# Designing a minibinder against YbeY

The target is the bacterial endoribonuclease YbeY.

Target sequence: MITVKKLAKTPLPAIPLQPIAEAVFGSNYELSLVICGDKLSRQLNRAWRGKDRPANVLSFPLDKTMGEIFINARRIKSEAKKLNQTARARYLHLFIHGLLHLKGLDHGSRMDKQEQQLLAKWSNEKYHYRTRYRDGGDSRSRR

Starting binder: MEEFDDDDEDKELLEFLKRMFKAFEKGPKKIRVYDSDGDSRDASKEMVSKFFEEVMRRLAEKEE

This is the structural model for those sequences.
């Protein structure tokens, strides 16, 4: 079950929140998603992470069956523009990233693999760099 | 001018802090907090209490 509280008034593109959360956790997980801005995100990041700056996503695994994700709507927009992605693609990426952190994954090859699998399954458009054919160099992997 | 109402964010912050306190009532445990950079940090009940005090102080100043 997912509960969404959208504090940002600006529209966000729709993504299939509940099916994705069920793919990661099954039906017995309680997820709270808060769409916030820079102010709340910075307050949380400073209080819990010691970083006095806004984050794009923060994940709080409160219980084995309960977690909370804060996604910063301003960062969705600004990062989508910088990365030459749609806002939908960026929102989807941040949500999946946050879910995997709730599952207890840290950055590394295991998380990268699961993240790519979920992005491939739930994306409604192919990402240029993820679908591009690359010659030769194993040092050119993209994250 | 902002797209976000400060009162809405303060209300959600207080509700979130209540959920954090409830999570710690189940016994001594740490809650690992993550951001997109992959850094993690264990949160403690002391950190929740300090943050709650900061929020309450800010709300008291707002009353003026």
């Amino acid at each position: 079950m997912i509960t969404v509280k959208k504090l940002a008034k600006t529209p966000l593109p729709a993504i299939p929140l509940q099916p994705i959360a069920e793919a990661v956790f099954g039906s017995n997980y309680e997820l709270s998603l808060v769409i916030c801005g820079d102010k709340l995100s910075r307050q949380l990041n400073r209080a819990w992470r010691g970083k006095d700056r806004p984050a794009n996503v923060l994940s709080f695994p409160l219980d084995k069956t309960m977690g909370e994700i804060f996604i910063n709507a301003r960062r969705i927009k600004s990062e989508a523009k910088k990365l030459n992605q749609t806002a939908r693609a960026r929102y989807l990426h941040l949500f999946i990233h946050g879910l995997l952190h709730l599952k207890g994954l840290d950055h590394g090859s295991r998380m990268d693999k699961q993240e790519q699998q979920l992005l491939a399954k739930w994306s409604n458009e192919k990402y240029h760099y993820r679908t591009r054919y690359r010659d030769g160099g194993d040092s050119r992997s993209r994250r | 001018m902002e797209e976000f109402d400060d009162d809405d964010e303060d209300k959600e912050l207080l509700e979130f802090l209540k959920r954090m306190f409830k999570a710690f009532e189940k016994g001594p445990k740490k809650i690992r907090v993550y951001d997109s950079d992959g850094d993690s940090r264990d949160a403690s009940k002391e950190m929740v209490s300090k943050f709650f005090e900061e929020v309450m102080r800010r709300l008291a100043e707002k009353e003026e």

The structures and effects described here are computed predictions, and none has been verified by experiment.

## F to Y at position 4, R to L at 19, Y to V at 34, M to S at 47

In the starting binder, our template, F4 rests against target L7, A8, C36 and G37, R19 pairs with target E68, and M47 touches target W48. Binder Y34 covers target P61 and H101, its backbone hydrogen-bonded to S59.

Predicted affinity is essentially unchanged, so the template stays. The salt bridge and P61 contact go, but V34 keeps the backbone bond and S47 hydrogen-bonds to W48, perhaps compensating.

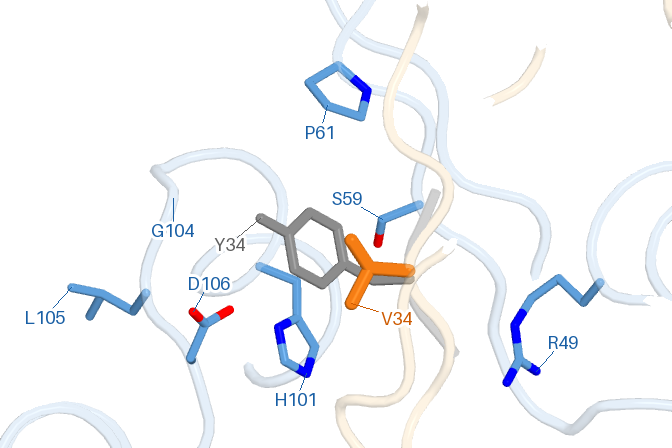
Y to V at position 34 beside target S59, P61 and H101, with the old side chain gray, the new orange and target residues blue. These views use one predicted model apiece and draw its polar contacts as dashes; the text goes by what most predictions agree on, which may be fewer bonds.

## P to Q at position 28

Binder P28 sits in a loop, without lasting target contact. This lone mutation gives a predicted gain and is carried forward. Q28 hydrogen-bonds to the backbone of target L62, while binder K29 stops doing so. Proline has no donor to offer, and removing it may also relax the loop.

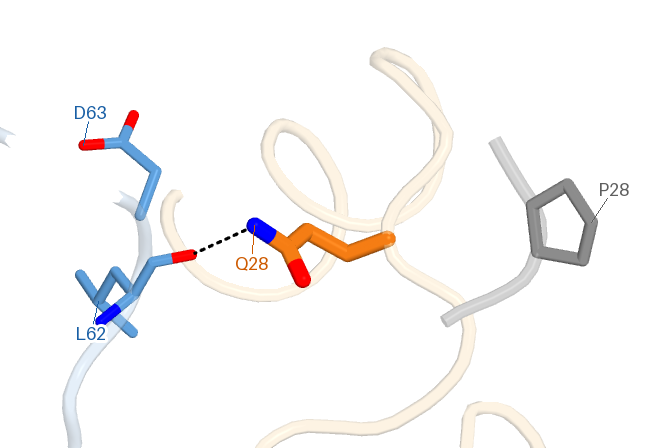
P to Q at position 28 near target L62 and D63, with the old binder overlaid on the new pose.

## F to L at position 4, I to M at 31, D to E at 35

The template's F4 now lacks steady contacts. On its first strand, I31 meets target P61 and L62, and D35 pairs with target R49.

The variant is expected to bind more weakly and is dropped. L4 finds target L7 and A8 and E35 adds a bridge to target R53, but M31 loses P61 and binder D39 loses its bridge to R49. The longer side chains may fit this strand less well.

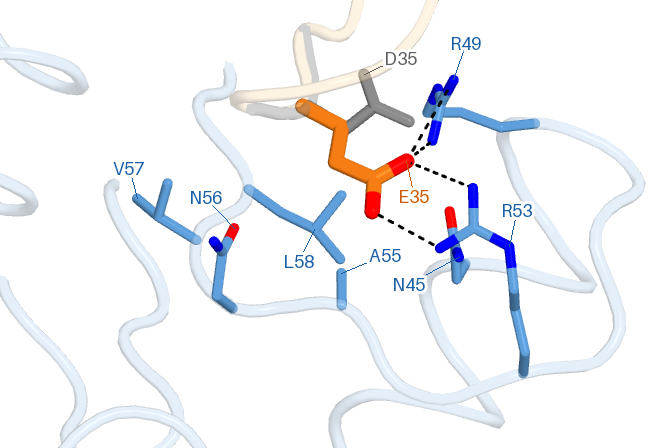
D to E at position 35 among target R49, R53, A55 and L58.

## F to L at position 4, F to L at 16, D to T at 37

Binder F16, on the first helix, lies against target F60, E68 and F70. F4 is free, and D37 only grazes target H107.

No real change is predicted, and the template stands. L16 retains both phenylalanines and L4 reaches target L7, suggesting that an aliphatic group can serve at 16.

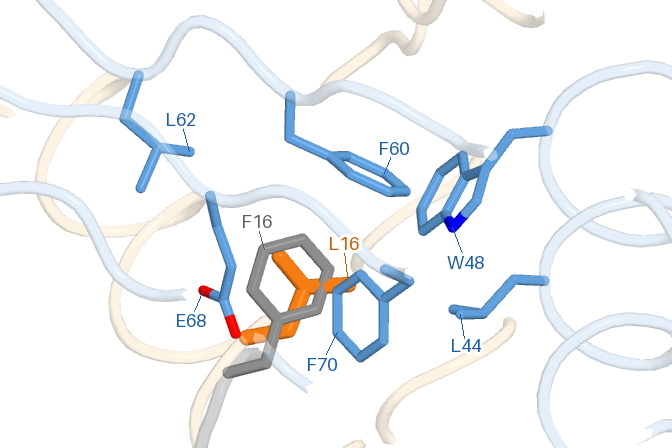
F to L at position 16, facing target F60, E68 and F70.

## R to P at position 19, D to E at 42, R to K at 58

Binder R19 bridges to target E68, R58 hydrogen-bonds to target Q43, and D42 has no regular partner.

This set brings a predicted loss and is discarded. Both interactions vanish and the pose shifts, loosening the first helix from target L7, K39 and L40. Proline within that helix is the likely culprit, since leucine also removed the bridge in a neutral variant.

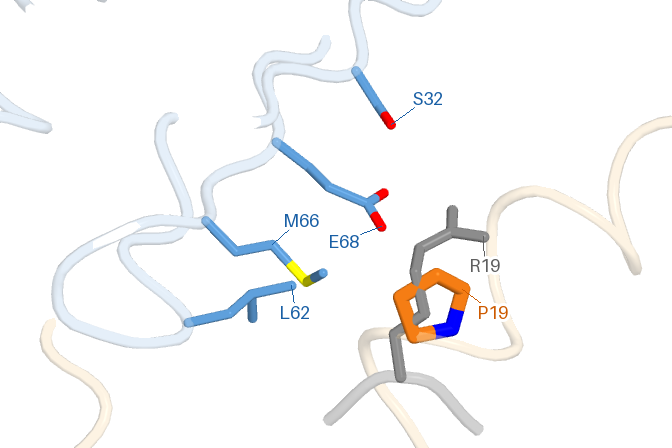
R to P at position 19 near target L62, M66 and E68.

## F to V at position 4, E to A at 15, L to I at 17, K to R at 26

Binder K26 brushes target D63, while F4, E15 and L17 make no stable contacts.

Together these mutations are expected to enhance affinity, and all four enter the template. R26 forms a salt bridge with D63 and V4 settles against target L7, whereas A15 and I17 stay out of contact. Either new interaction could contribute.

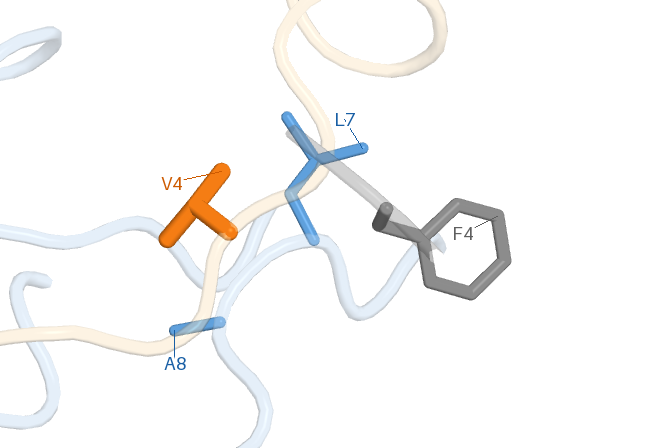
F to V at position 4 by target L7 and A8, with the old binder overlaid on the new pose.

## E to D at position 2, L to I at 13, M to D at 47, E to V at 54

Binder E2 hydrogen-bonds to the backbone of target D38, despite their like charges. L13 contacts target L40, M47 contacts target W48, and E54 skims target Q43 and R46.

Predicted binding holds level, leaving the template in place. I13 and D47 keep the same partners, and D2's lost bond may be offset by reduced repulsion.

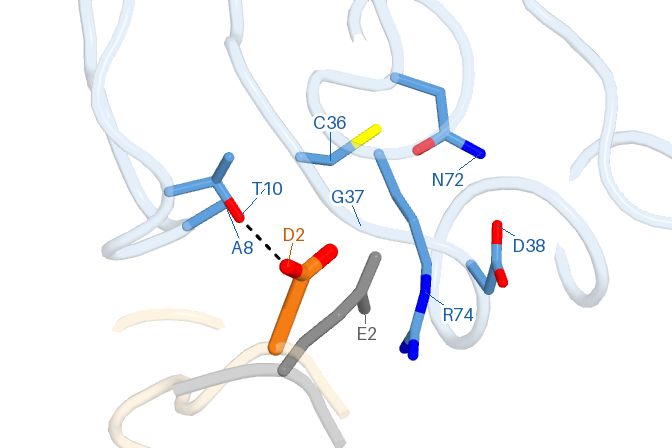
E to D at position 2 near target T10 and D38.

## E to Y at position 2, V to Y at 48, V to Q at 55

Binder E2 bonds to target D38. On the second helix, V48 touches target W48 and V55 barely reaches target Q43.

A large predicted loss rules this variant out. Y2 gives up the bond, and although Y48 still meets W48, binder F51 loses target Q43 and L44. The bulky tyrosine at 48 may push the helix away.

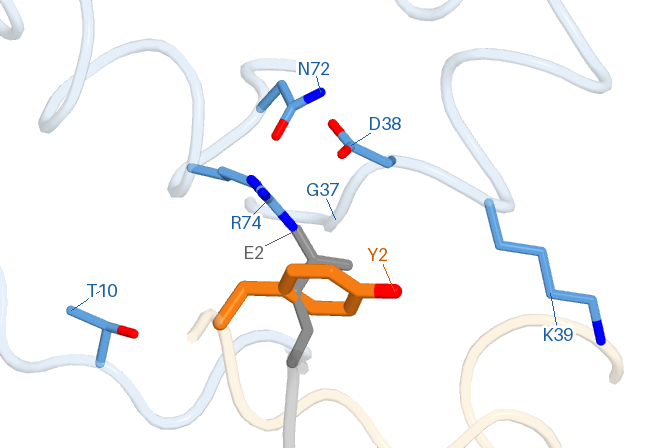
E to Y at position 2 near target G37, D38 and K39.

## E to D at position 9, R to D at 19, M to Q at 20, D to Q at 39

Binder E9 lies on target L40, and M20 on target W48, F60 and L62. Binder R19 and D39 pair with target E68 and K51, respectively.

Predicted affinity falls sharply, and the variant is abandoned. With no reliable pose, its contacts cannot be read. Plausibly, D19 repels E68 and Q20 brings a polar amide into a hydrophobic patch.

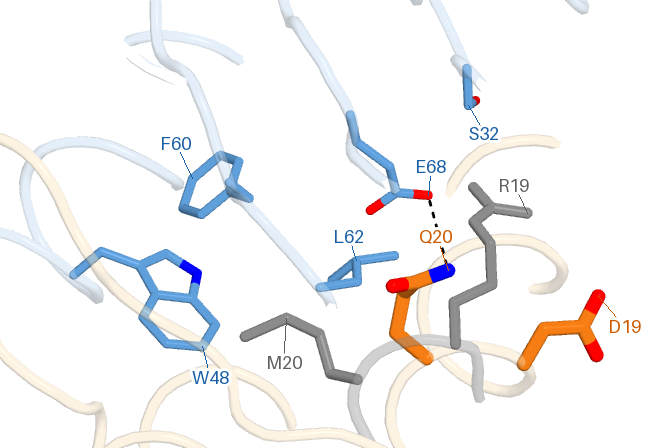
M to Q at position 20 and R to D at 19, with target W48, F60, L62 and E68.

## E to D at position 3, R to D at 41, A to I at 43

Binder E3 makes a backbone hydrogen bond with target K9. On the second strand, R41 lies against target R49 and A43 against target W48.

The variant is predicted to bind more tightly and becomes the template. D3 keeps its bond and pairs with target R74, D41 bridges to R49, and I43 extends to target F60. Better charge matching and fuller packing probably both help.

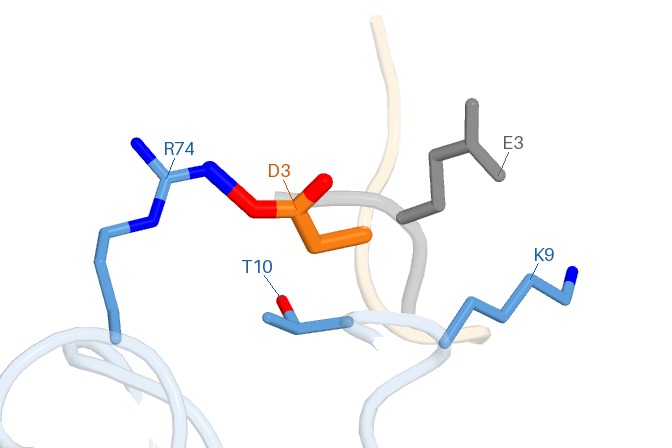
E to D at position 3 near target K9, T10 and R74.

## F to Y at position 16, M to D at 20, Y to W at 34, M to L at 47

Binder F16 contacts target L44, F60, E68 and F70. M20 and M47 both touch target W48, and Y34 sits by target S59, P61 and H101.

The predicted loss is severe, so none is kept. No dependable pose emerges. Burying a charge at 20 is one plausible cause, echoing the earlier glutamine, but neither mutation is tested alone.

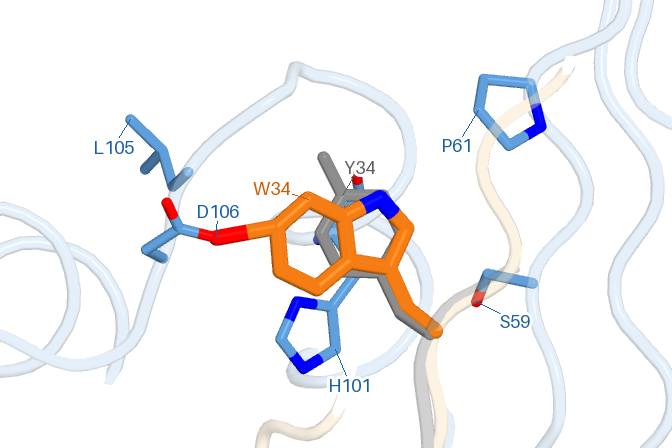
Y to W at position 34, with target S59, P61 and H101.

## E to D at position 2, F to N at 16, K to A at 50

Binder F16 occupies the patch around target F60 and F70, E2 grazes target K9, and K50 has no partner.

Expected affinity hardly moves, and the template remains. N16 gives up target L44 and F60 but hydrogen-bonds to W48 and E68, apparently trading packing for polar contacts. Neither D2 nor A50 engages the target.

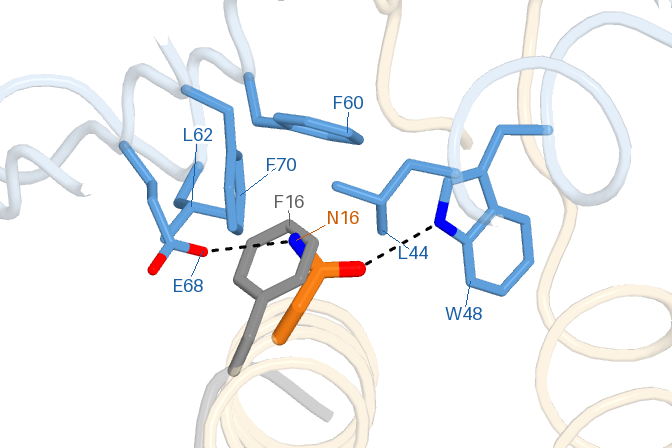
F to N at position 16 among target W48, E68 and F70.

## E to Q at position 12, F to L at 16, Y to R at 34, S to V at 36

Binder E12 touches target L7 and V34, and F16 fills its aromatic patch. Binder Y34 covers target P61 and H101, while S36 hydrogen-bonds to target N56.

These mutations are expected to reduce affinity and are not retained. L16 loses target L44 and E68, and the P61 contact and N56 bond go. Yet R34 bridges to target D106 and V36 bonds through its backbone to H97 and H107, so contacts alone do not explain the loss.

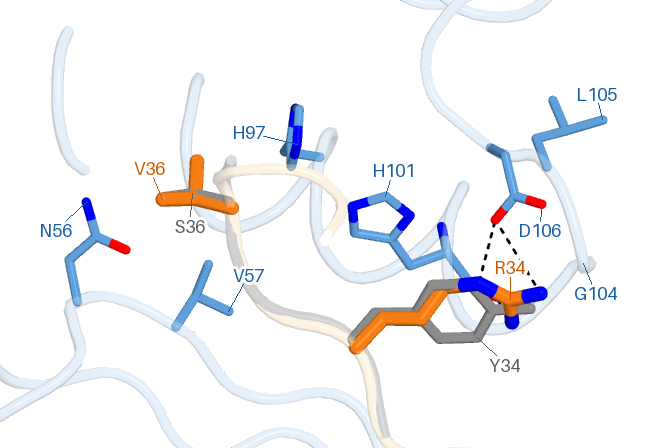
Y to R at position 34 and S to V at 36, near target N56, H97, H101 and D106.

## V to E at position 4, D to E at 39, E to D at 54

Binder V4 rests on target L7 and A8, D39 pairs with target R49 and K51, and E54 is unengaged.

The prediction is neutral, so the template is unaltered. E39 preserves both bridges, and E4 exchanges L7 for hydrogen bonds to the backbone of target G37 and K39, seemingly an even swap.

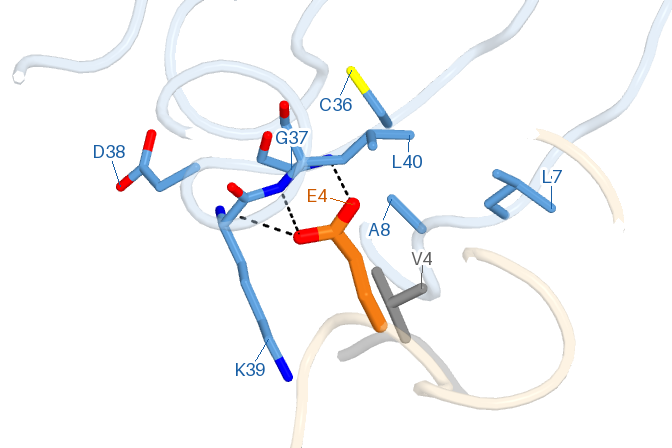
V to E at position 4 near target A8, G37 and K39.

## F to N at position 16

Here only binder F16 changes, the residue touching target L44, F60, E68 and F70. Predicted binding is comparable, and phenylalanine stays. N16 again bonds to target W48 and E68 while touching F70. Isolated, the mutation indicates that a well-paired amide can stand in for the ring.

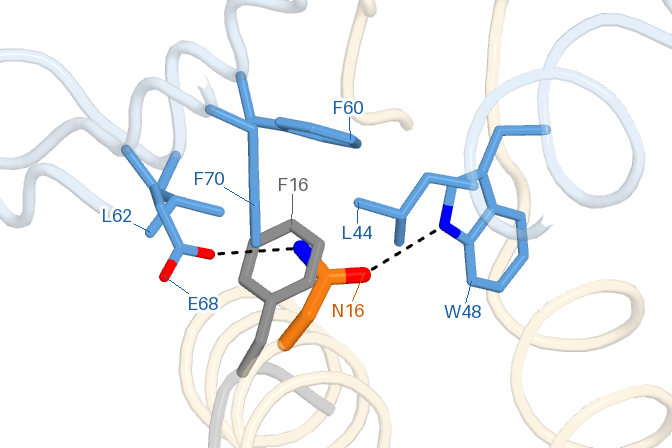
F to N at position 16, with target W48, F60, E68 and F70.

## E to F at position 9, L to T at 13, F to Y at 16

Binder E9 and L13 both lie on target L40, with F16 a turn further along by target F60 and F70.

The variant is predicted to bind far more weakly and is set aside. F9 spreads over target K39, L40 and Q43, and Y16 adds a bond to W48, but T13 scarcely reaches L40. Lost packing at 13 may matter, as may removing an acid near K39.

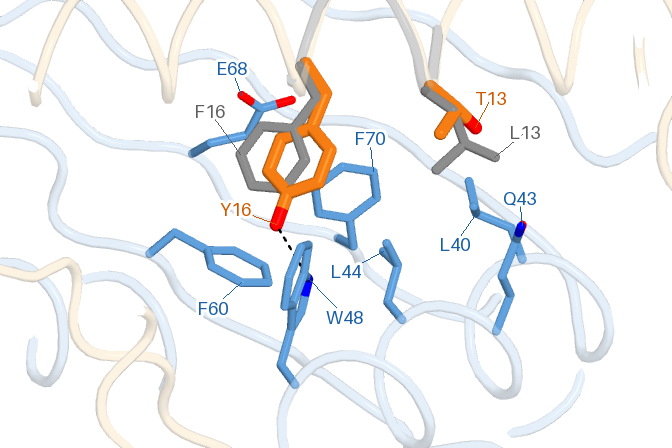
F to Y at position 16 and L to T at 13, by target L40, W48, F60 and F70.

## E to D at position 2, D to A at 35, F to Y at 51

Binder E2 brushes target K9, D35 bridges to target R49, and F51 contacts target L44, A47 and W48.

A predicted gain makes this the template. A35 still touches R49 without the bridge, Y51 keeps A47 and W48, and D2 remains peripheral. Binder M1 gains a hydrogen bond to target T10, and E9 bonds to the backbone of target G37 and L40. The benefit may therefore be indirect.

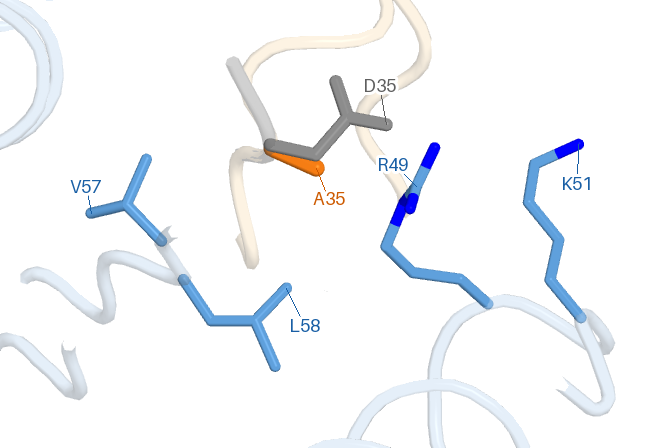
D to A at position 35 beside target R49, K51 and L58.

## M to F at position 1, L to A at 13, A to I at 35, Y to F at 51

Binder M1 bonds to target T10, L13 meets target L40, A35 touches target R49, and Y51 lies on target A47 and W48.

The expected loss is large, and the variant is rejected. F1 loses the T10 bond, and A13, like threonine earlier, barely reaches L40. F51 regains target L44 and I35 adds L58, but binder V33 loses R49. A gap at 13 and crowding at 35 are both plausible.

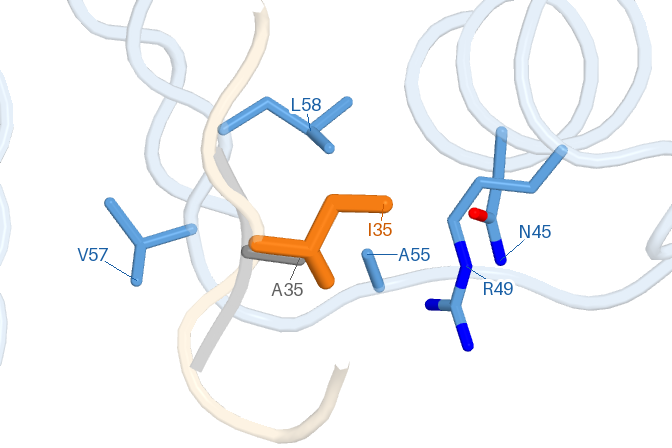
A to I at position 35 near target R49, V57 and L58.

## The resulting design

The best design carries the mutations to D2, D3, V4, A15, I17, R26, Q28, A35, D41, I43 and Y51. It has a confidently modelled interface and is predicted to bind far more tightly than the start.

Final binder: MDDVDDDDEDKELLAFIKRMFKAFERGQKKIRVYASDGDSDDISKEMVSKYFEEVMRRLAEKEE

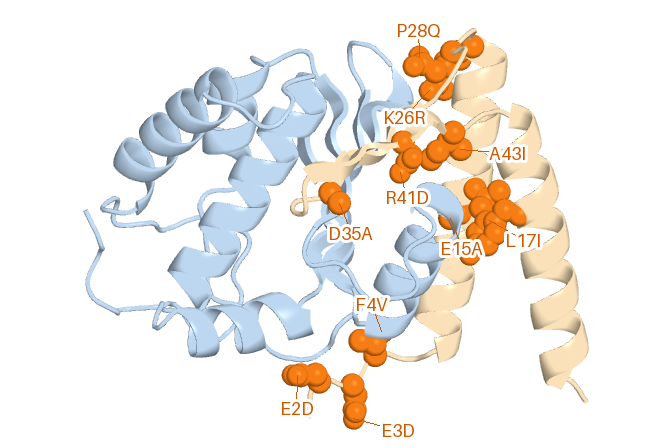
The final complex, with the target pale blue, the binder pale orange and the mutated side chains as orange spheres.

## What YbeY wants from a binder

The predictions favor hydrophobic cover for target W48, F60 and L62, supplied by binder M20, I31, V33, I43, V48 and Y51. They also favor leucine or isoleucine at binder 13 against target L40, and a backbone bond from binder 34 to target S59. Binder 16 accepts phenylalanine or asparagine, and glutamine is preferred over proline at 28.

Around this core, they favor binder acids at 6, 10, 37, 39 and 41, facing target K39, R49, K51 and R53, and arginines at 19 and 26, facing target E68 and D63.

They disfavor small residues at binder 13, polar ones at 20, proline or aspartate at 19, and added bulk at 35 or 48, although each of these warnings rests on variants with several mutations.